Shaping a nanobody against an actinomycete DUF4259 protein

Our target is a DUF4259 domain-containing protein from Actinomycetes, possibly just one domain of it. The site spans helices and neighbouring loops, where acidic side chains surround a hydrophobic patch. All the structures and outcomes here are computed, and none has been measured.

The target sequence is: MGTWGPGNFDDDTVADGLSAITDDLIAKIAEVFADEDDDTELQPDEWGGSMAPAWLEILTDIASAGRVGATFPSRSTLEEWRDRYVRVWDEYIDELEPDDDYRIERRQVIVSTFDRAVSLARERES

The starting nanobody is: EVQLVESGGGLVQAGGSLRLSCVASGIRLSIIEVAWYRQPPGNERDWVATIKGKKTYYADSVKGRFTVSRDNAKNTLYLQMNSLEPEDTATYYCWDKLYDIWGQGTLVTVSS

Numbering runs sequentially along each chain and follows no antibody scheme. Every substitution is in the binder and is judged against the incumbent, the best design up to that point.

We begin with Gly26Thr in CDR1, and the modelled interface improves. Glycine grazes the target's Ser19, Asp23 and Thr71, while threonine grazes only Asp23. Nearby, the binder's Ile31 gains contact with the target's Ala27, so the benefit may be indirect, with a less flexible residue settling the loop. Thr26 is carried forward.

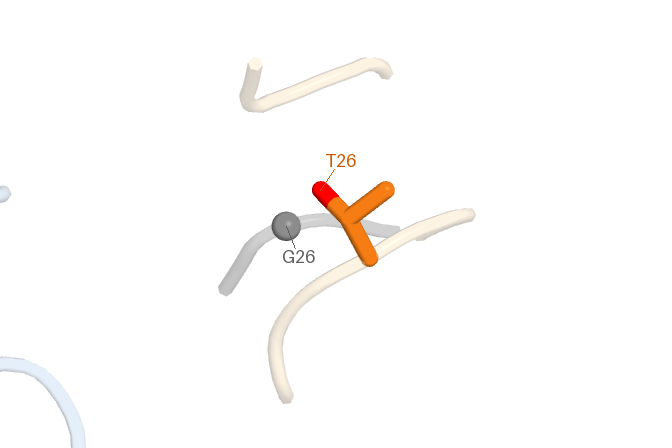
Gly26Thr, with no target residue close enough to draw; close-ups show old side chains in gray, new ones in orange and target residues in blue. In every panel, a dashed line is a polar contact in that particular model; the discussion ignores those that don't recur across predictions.

With Ile31Asp + Lys52Arg, the design is far less likely to bind, by the model. In the incumbent, Ile31 rests against the target's Ala27 and Glu31, and Lys52 in CDR2 forms a salt bridge with its Glu36. The variant has no reliable placement. Arginine keeps the positive charge, so an aspartate beside a target glutamate is the likelier culprit, though the pair cannot prove it.

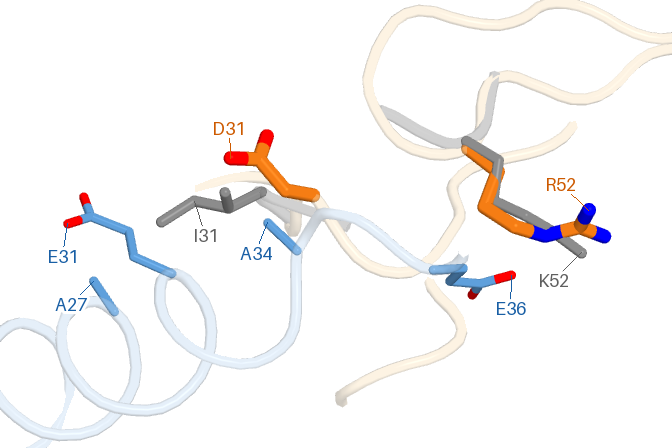
Ile31Asp + Lys52Arg, overlaid on the earlier pose, with target Ala27, Glu31, Ala34 and Glu36.

Ile32Asn, in CDR1, leaves the score about level. Isoleucine lies against the target's Ala30 and Trp81, whereas asparagine finds no lasting partner, and the binder's Arg28 also loses its salt bridge to target Asp24. Apparently these contacts are dispensable. The incumbent stays.

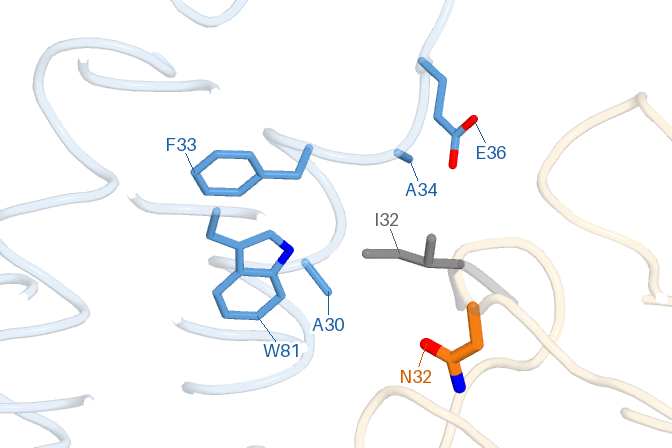
Ile32Asn with target Ala30, Phe33, Ala34, Glu36 and Trp81.

In CDR3, Lys97His + Leu98Trp makes the modelled interface deteriorate sharply. Lys97 pairs with the target's Glu80 and makes backbone hydrogen bonds to Ser74 and Thr77. Leu98 nestles against target Ile26 and Trp81, with its backbone bonded to Ser74. The model cannot place the variant with confidence. Histidine gives up most of the charge and tryptophan may be too bulky, and either could matter.

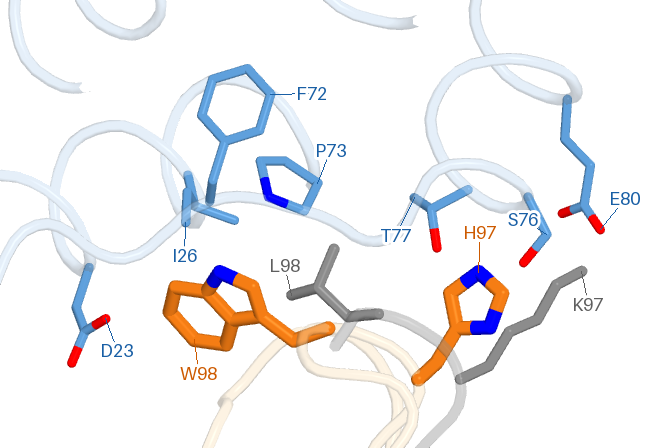
Lys97His + Leu98Trp with target Ile26, Phe72, Thr77 and Glu80 among the residues drawn.

Ile31Arg is expected to reduce affinity greatly. Isoleucine's contacts with the target's Ala27 and Glu31 give way to an uncertain pose, even though arginine could in principle pair with the glutamate. Taken with the aspartate variant, this suggests the position needs a compact hydrophobic side chain against the helix.

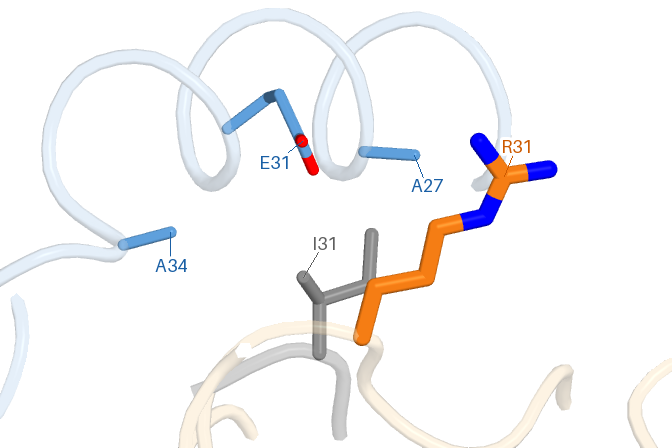
Ile31Arg with target Ala27, Glu31 and Ala34.

Ile27Thr, in CDR1, comes out essentially even by the score. Isoleucine only brushes the target's Asp23, and threonine sits more closely against it. The closer contact brings no clear benefit, so Ile27 remains.

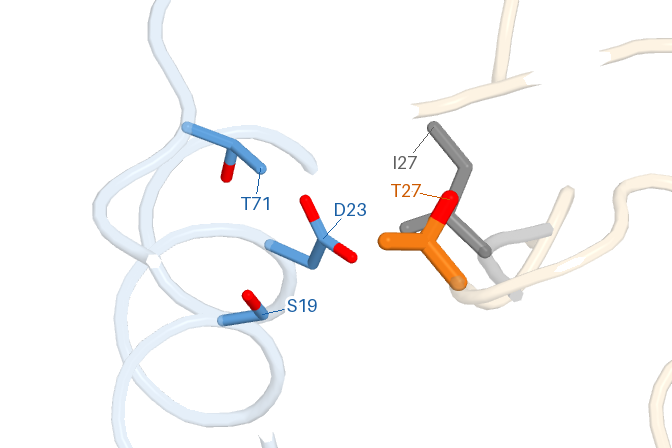
Ile27Thr with target Ser19, Asp23 and Thr71.

Lys97Thr + Leu98Gln is far inferior by the score, and its pose is unreliable. Threonine cannot replace the salt bridge to the target's Glu80, and glutamine brings a polar amide to the spot where leucine meets Ile26 and Trp81. Both changes look costly, but their shares are unknown.

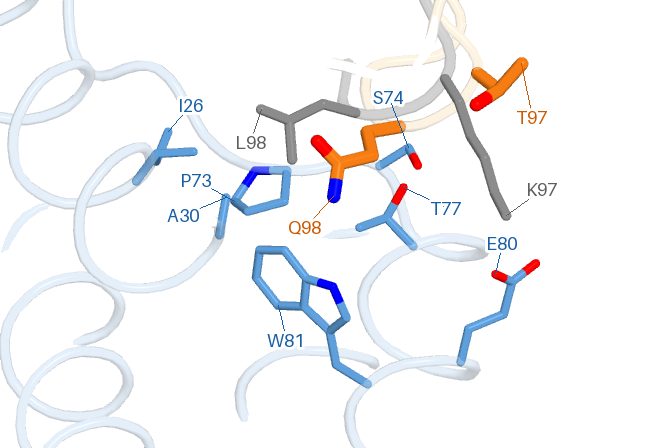
Lys97Thr + Leu98Gln, overlaid on the earlier pose, with target Ile26, Ser74, Glu80 and Trp81 among those drawn.

With Leu98Ser alone, the modelled interface deteriorates severely. Serine could still offer backbone bonds to the target's Ser74, but it is too small and polar to cover Ile26 and Trp81, and no convincing pose emerges. So changing the leucine is enough to undo the predicted complex. Its fit probably holds the backbone in place too.

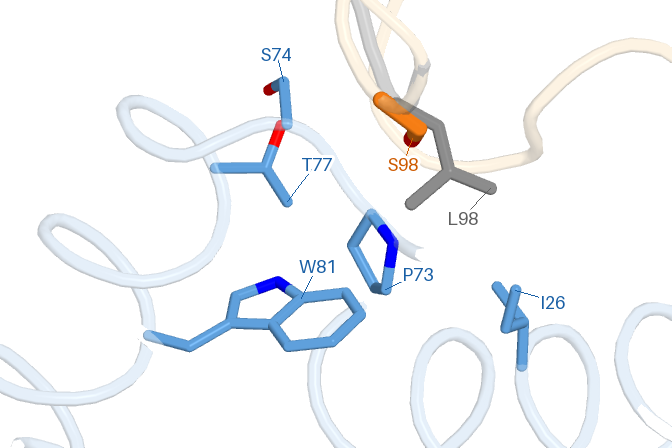
Leu98Ser, overlaid on the earlier pose, with target Ile26, Pro73, Ser74, Thr77 and Trp81.

Lys52Leu + Asp100Tyr yields a design much less likely to bind, by the model. Lys52 both leans on the target's Glu36 and pairs with its charge, while Asp100 in CDR3 merely skims Ser74. The variant has no dependable placement. Losing the salt bridge is a plausible cause, but the large tyrosine may also interfere.

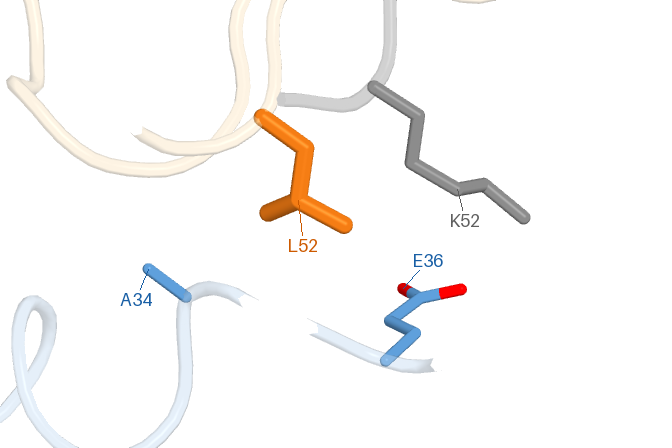
The Lys52Leu substitution with target Ala34 and Glu36.

Arg28Ile + Lys55His is expected to enhance affinity. In CDR1, arginine's salt bridge to the target's Asp24 disappears, and isoleucine makes no persistent contact. In CDR2, lysine's salt bridge to target Asp37 becomes a hydrogen bond from histidine, which also lies against that residue. The snug ring may suit this loop, although we cannot assign the gain to either substitution. Both enter the incumbent.

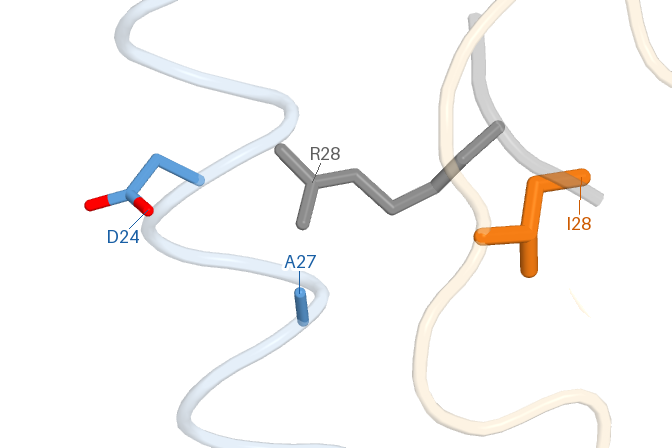
The Arg28Ile substitution with target Asp24 and Ala27.

Leu29Phe makes no real difference to the score. Neither side chain at this CDR1 position steadily engages the target, and the binder's Ile32 loses contact with target Ala30 at no evident cost. We keep the leucine.

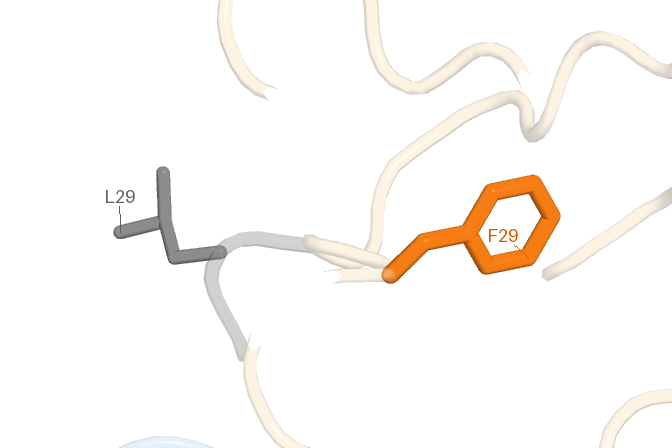
Leu29Phe, with the old binder overlaid on the new pose and no target residue near enough to draw.

Ser30Ala + Gly53Asn is inferior by the score. Position 30 in CDR1 has no stable contact before or after. In CDR2, glycine lightly touches the target's Glu36, whereas asparagine hydrogen-bonds to the backbone of Ala34. The binder's Glu1 also gains a backbone hydrogen bond to target Ser19. These added bonds do not explain the decline; perhaps the turn needs glycine's flexibility.

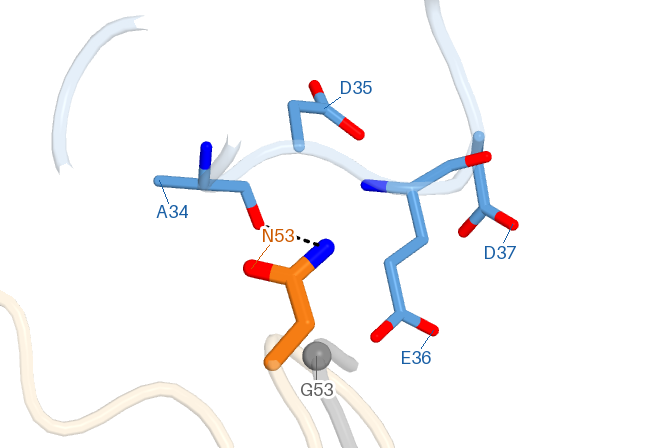
The Gly53Asn substitution with target Ala34, Asp35, Glu36 and Asp37.

With Tyr99Phe in CDR3, the modelled interface deteriorates. Both rings lie against the target's Ile26 and Phe72, but only tyrosine can hydrogen-bond to Asp23. The binder's Thr26 picks up a bond to that aspartate, its Ile32 loses target Ala30, and its Asp100 is no longer close to the like charge of target Glu125. Amid these shifts, the missing hydroxyl is the simplest explanation.

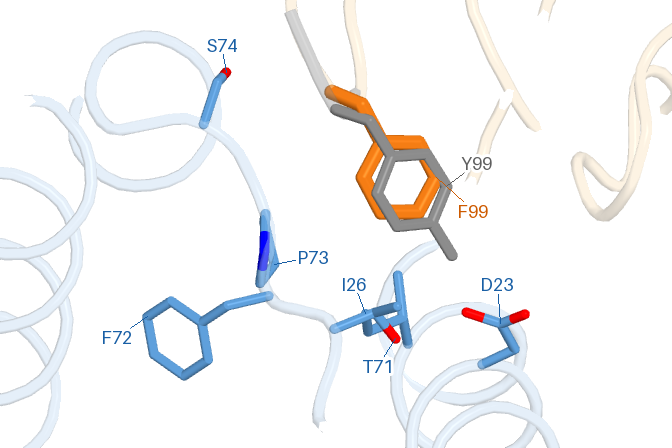
Tyr99Phe with target Asp23, Ile26 and Phe72 among the residues drawn.

His55Lys + Tyr99Phe is less likely to bind, by the model. Lysine restores the salt bridge to the target's Asp37 in place of histidine's hydrogen bond and close contact, while phenylalanine again lacks the bond to Asp23. Since Tyr99Phe is unfavourable alone, we learn only that lysine does not rescue it.

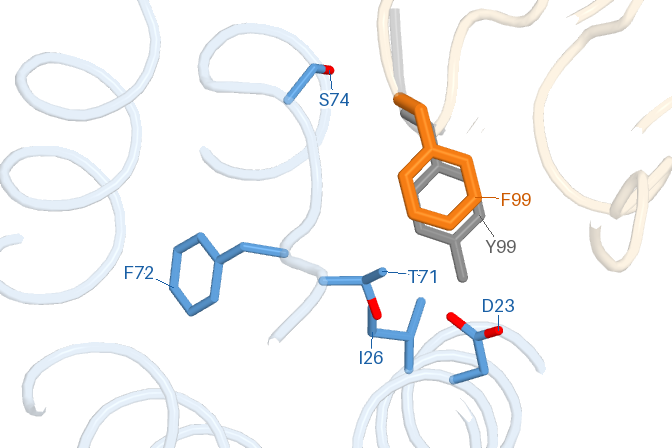
The Tyr99Phe substitution with target Asp23, Ile26, Thr71, Phe72 and Ser74.

Ile32Val + Tyr99Asp is expected to reduce affinity drastically, and the pose becomes uncertain. Valine trims the side chain that meets the target's Ala30 and Trp81. Aspartate removes the ring from Ile26 and Phe72 and would bring negative charge near Asp23. Because position 32 tolerated asparagine, suspicion falls mainly on Tyr99Asp.

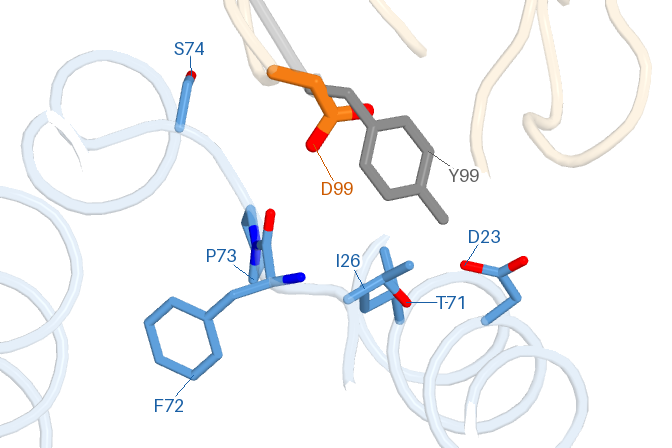
The Tyr99Asp substitution, overlaid on the earlier pose, with target Asp23, Ile26 and Phe72 among those drawn.

Lys54Phe + Tyr99Phe proves far inferior by the score. Lys54 in CDR2 only skirts the target's Glu36 and Asp37, and Tyr99 supplies the bond to Asp23. The variant cannot be placed reliably. The drop exceeds that of Tyr99Phe alone, suggesting that trading a positive charge for an aromatic ring beside this acidic loop adds to the damage.

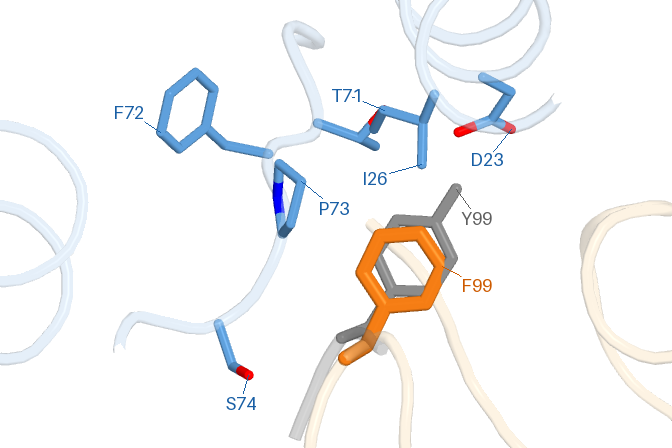
The Tyr99Phe substitution with target Asp23, Ile26, Thr71, Phe72, Pro73 and Ser74.

Tyr99Val makes the modelled interface deteriorate steeply, leaving no credible pose. Valine is hydrophobic, but it has neither the hydroxyl for the target's Asp23 nor the broad ring for Ile26 and Phe72. Since phenylalanine alone preserves the pose, the ring seems to secure the placement, with the hydroxyl adding to it.

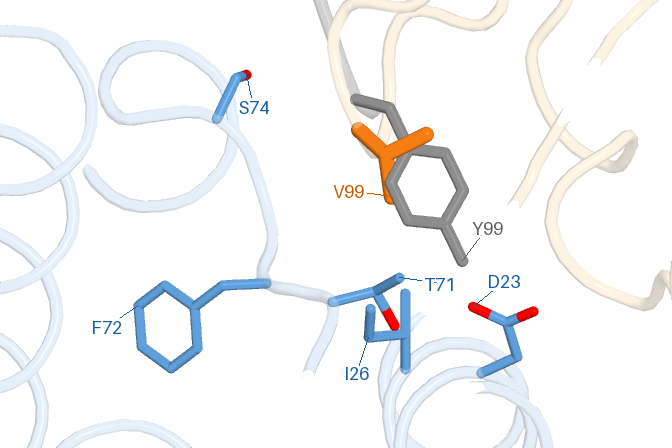
Tyr99Val with target Asp23, Ile26, Thr71, Phe72 and Ser74.

His55Arg + Asp100Ser is expected to reduce affinity. Arginine forms a salt bridge with the target's Asp37, replacing histidine's hydrogen bond and close contact. Serine removes a like charge near target Glu125 and just grazes Ser74, while the binder's Ile32 loses target Ala30. Charge alone would argue for a gain, so fit may matter more here, though neither substitution is isolated.

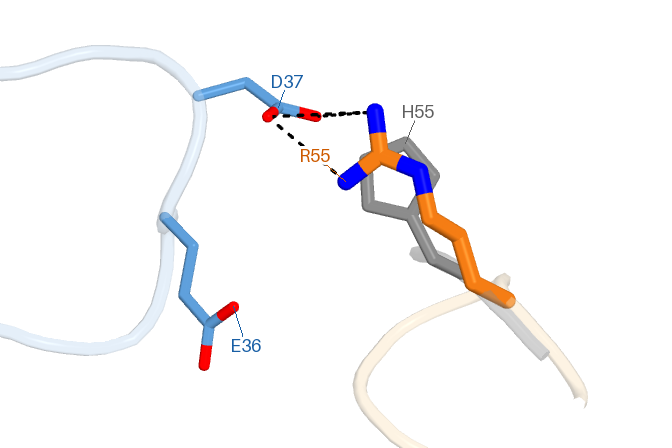
The His55Arg substitution with target Glu36 and Asp37.

With Ile28Lys + Ile32Thr, the modelled interface improves. Where Ile28 had no regular partner, lysine forms a salt bridge with the target's Glu31. Threonine gives up isoleucine's contacts with target Ala30 and Trp81, while the binder's Leu98 gains contact with Ala30. The new charge pair and the leucine's wider reach could each contribute. Both substitutions are kept.

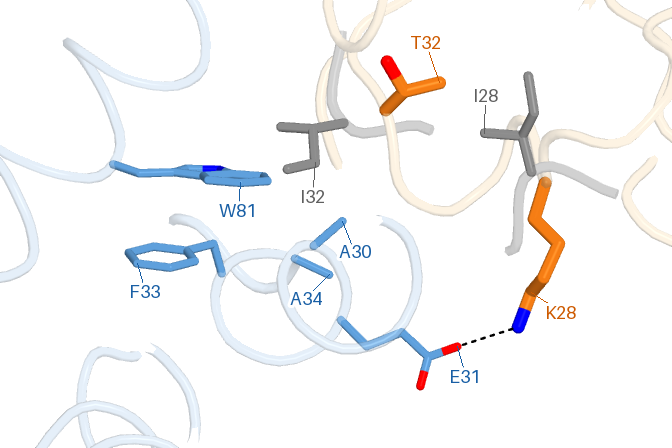
Ile28Lys + Ile32Thr with target Ala30, Glu31, Phe33, Ala34 and Trp81.

That design is the overall best. It differs from the start by Gly26Thr + Arg28Lys + Ile32Thr + Lys55His, has a confidently predicted interface, and is far more likely to bind, by the model.

Its sequence is: EVQLVESGGGLVQAGGSLRLSCVASTIKLSITEVAWYRQPPGNERDWVATIKGKHTYYADSVKGRFTVSRDNAKNTLYLQMNSLEPEDTATYYCWDKLYDIWGQGTLVTVSS

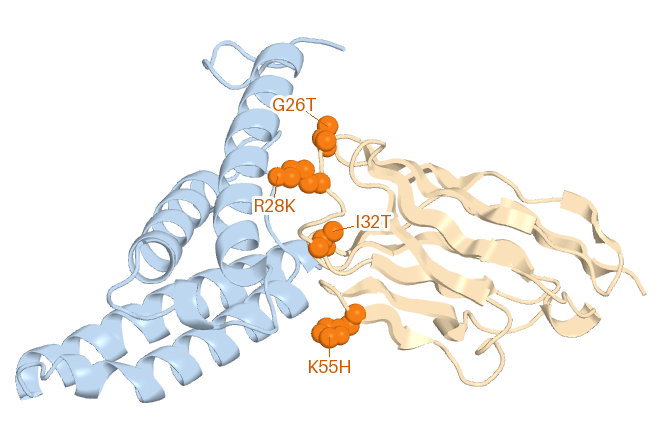
The whole final complex, with the target in pale blue, the binder in pale orange and side chains that differ from the start as orange spheres.

So what does this target want? The predictions favor a hydrophobic core built from three binder positions. Leucine at 98 covers the target's Ile26, Ala30 and Trp81, with its backbone bonded to Ser74. Tyrosine at 99 offers a ring to target Ile26 and a hydroxyl to Asp23. Isoleucine at 31 lies along target Ala27, Ala30 and Glu31.

Around that core, the predictions favor binder Lys97 facing the target's Glu80, Lys52 facing Glu36 and Glu80, Lys28 facing Glu31, and His55 against Asp37, although these were only ever changed alongside other substitutions. Threonine is preferred to glycine at binder position 26, while positions 27, 29 and 32 show some tolerance.

The model argues against charge at binder position 31, a small polar residue at 98, and loss of the ring or hydroxyl at 99. It also suggests caution in removing the lysines near the acidic loop. Even on this acidic surface, an extra salt bridge or hydrogen bond does not guarantee a better prediction, and the favored designs keep the hydrophobic core intact.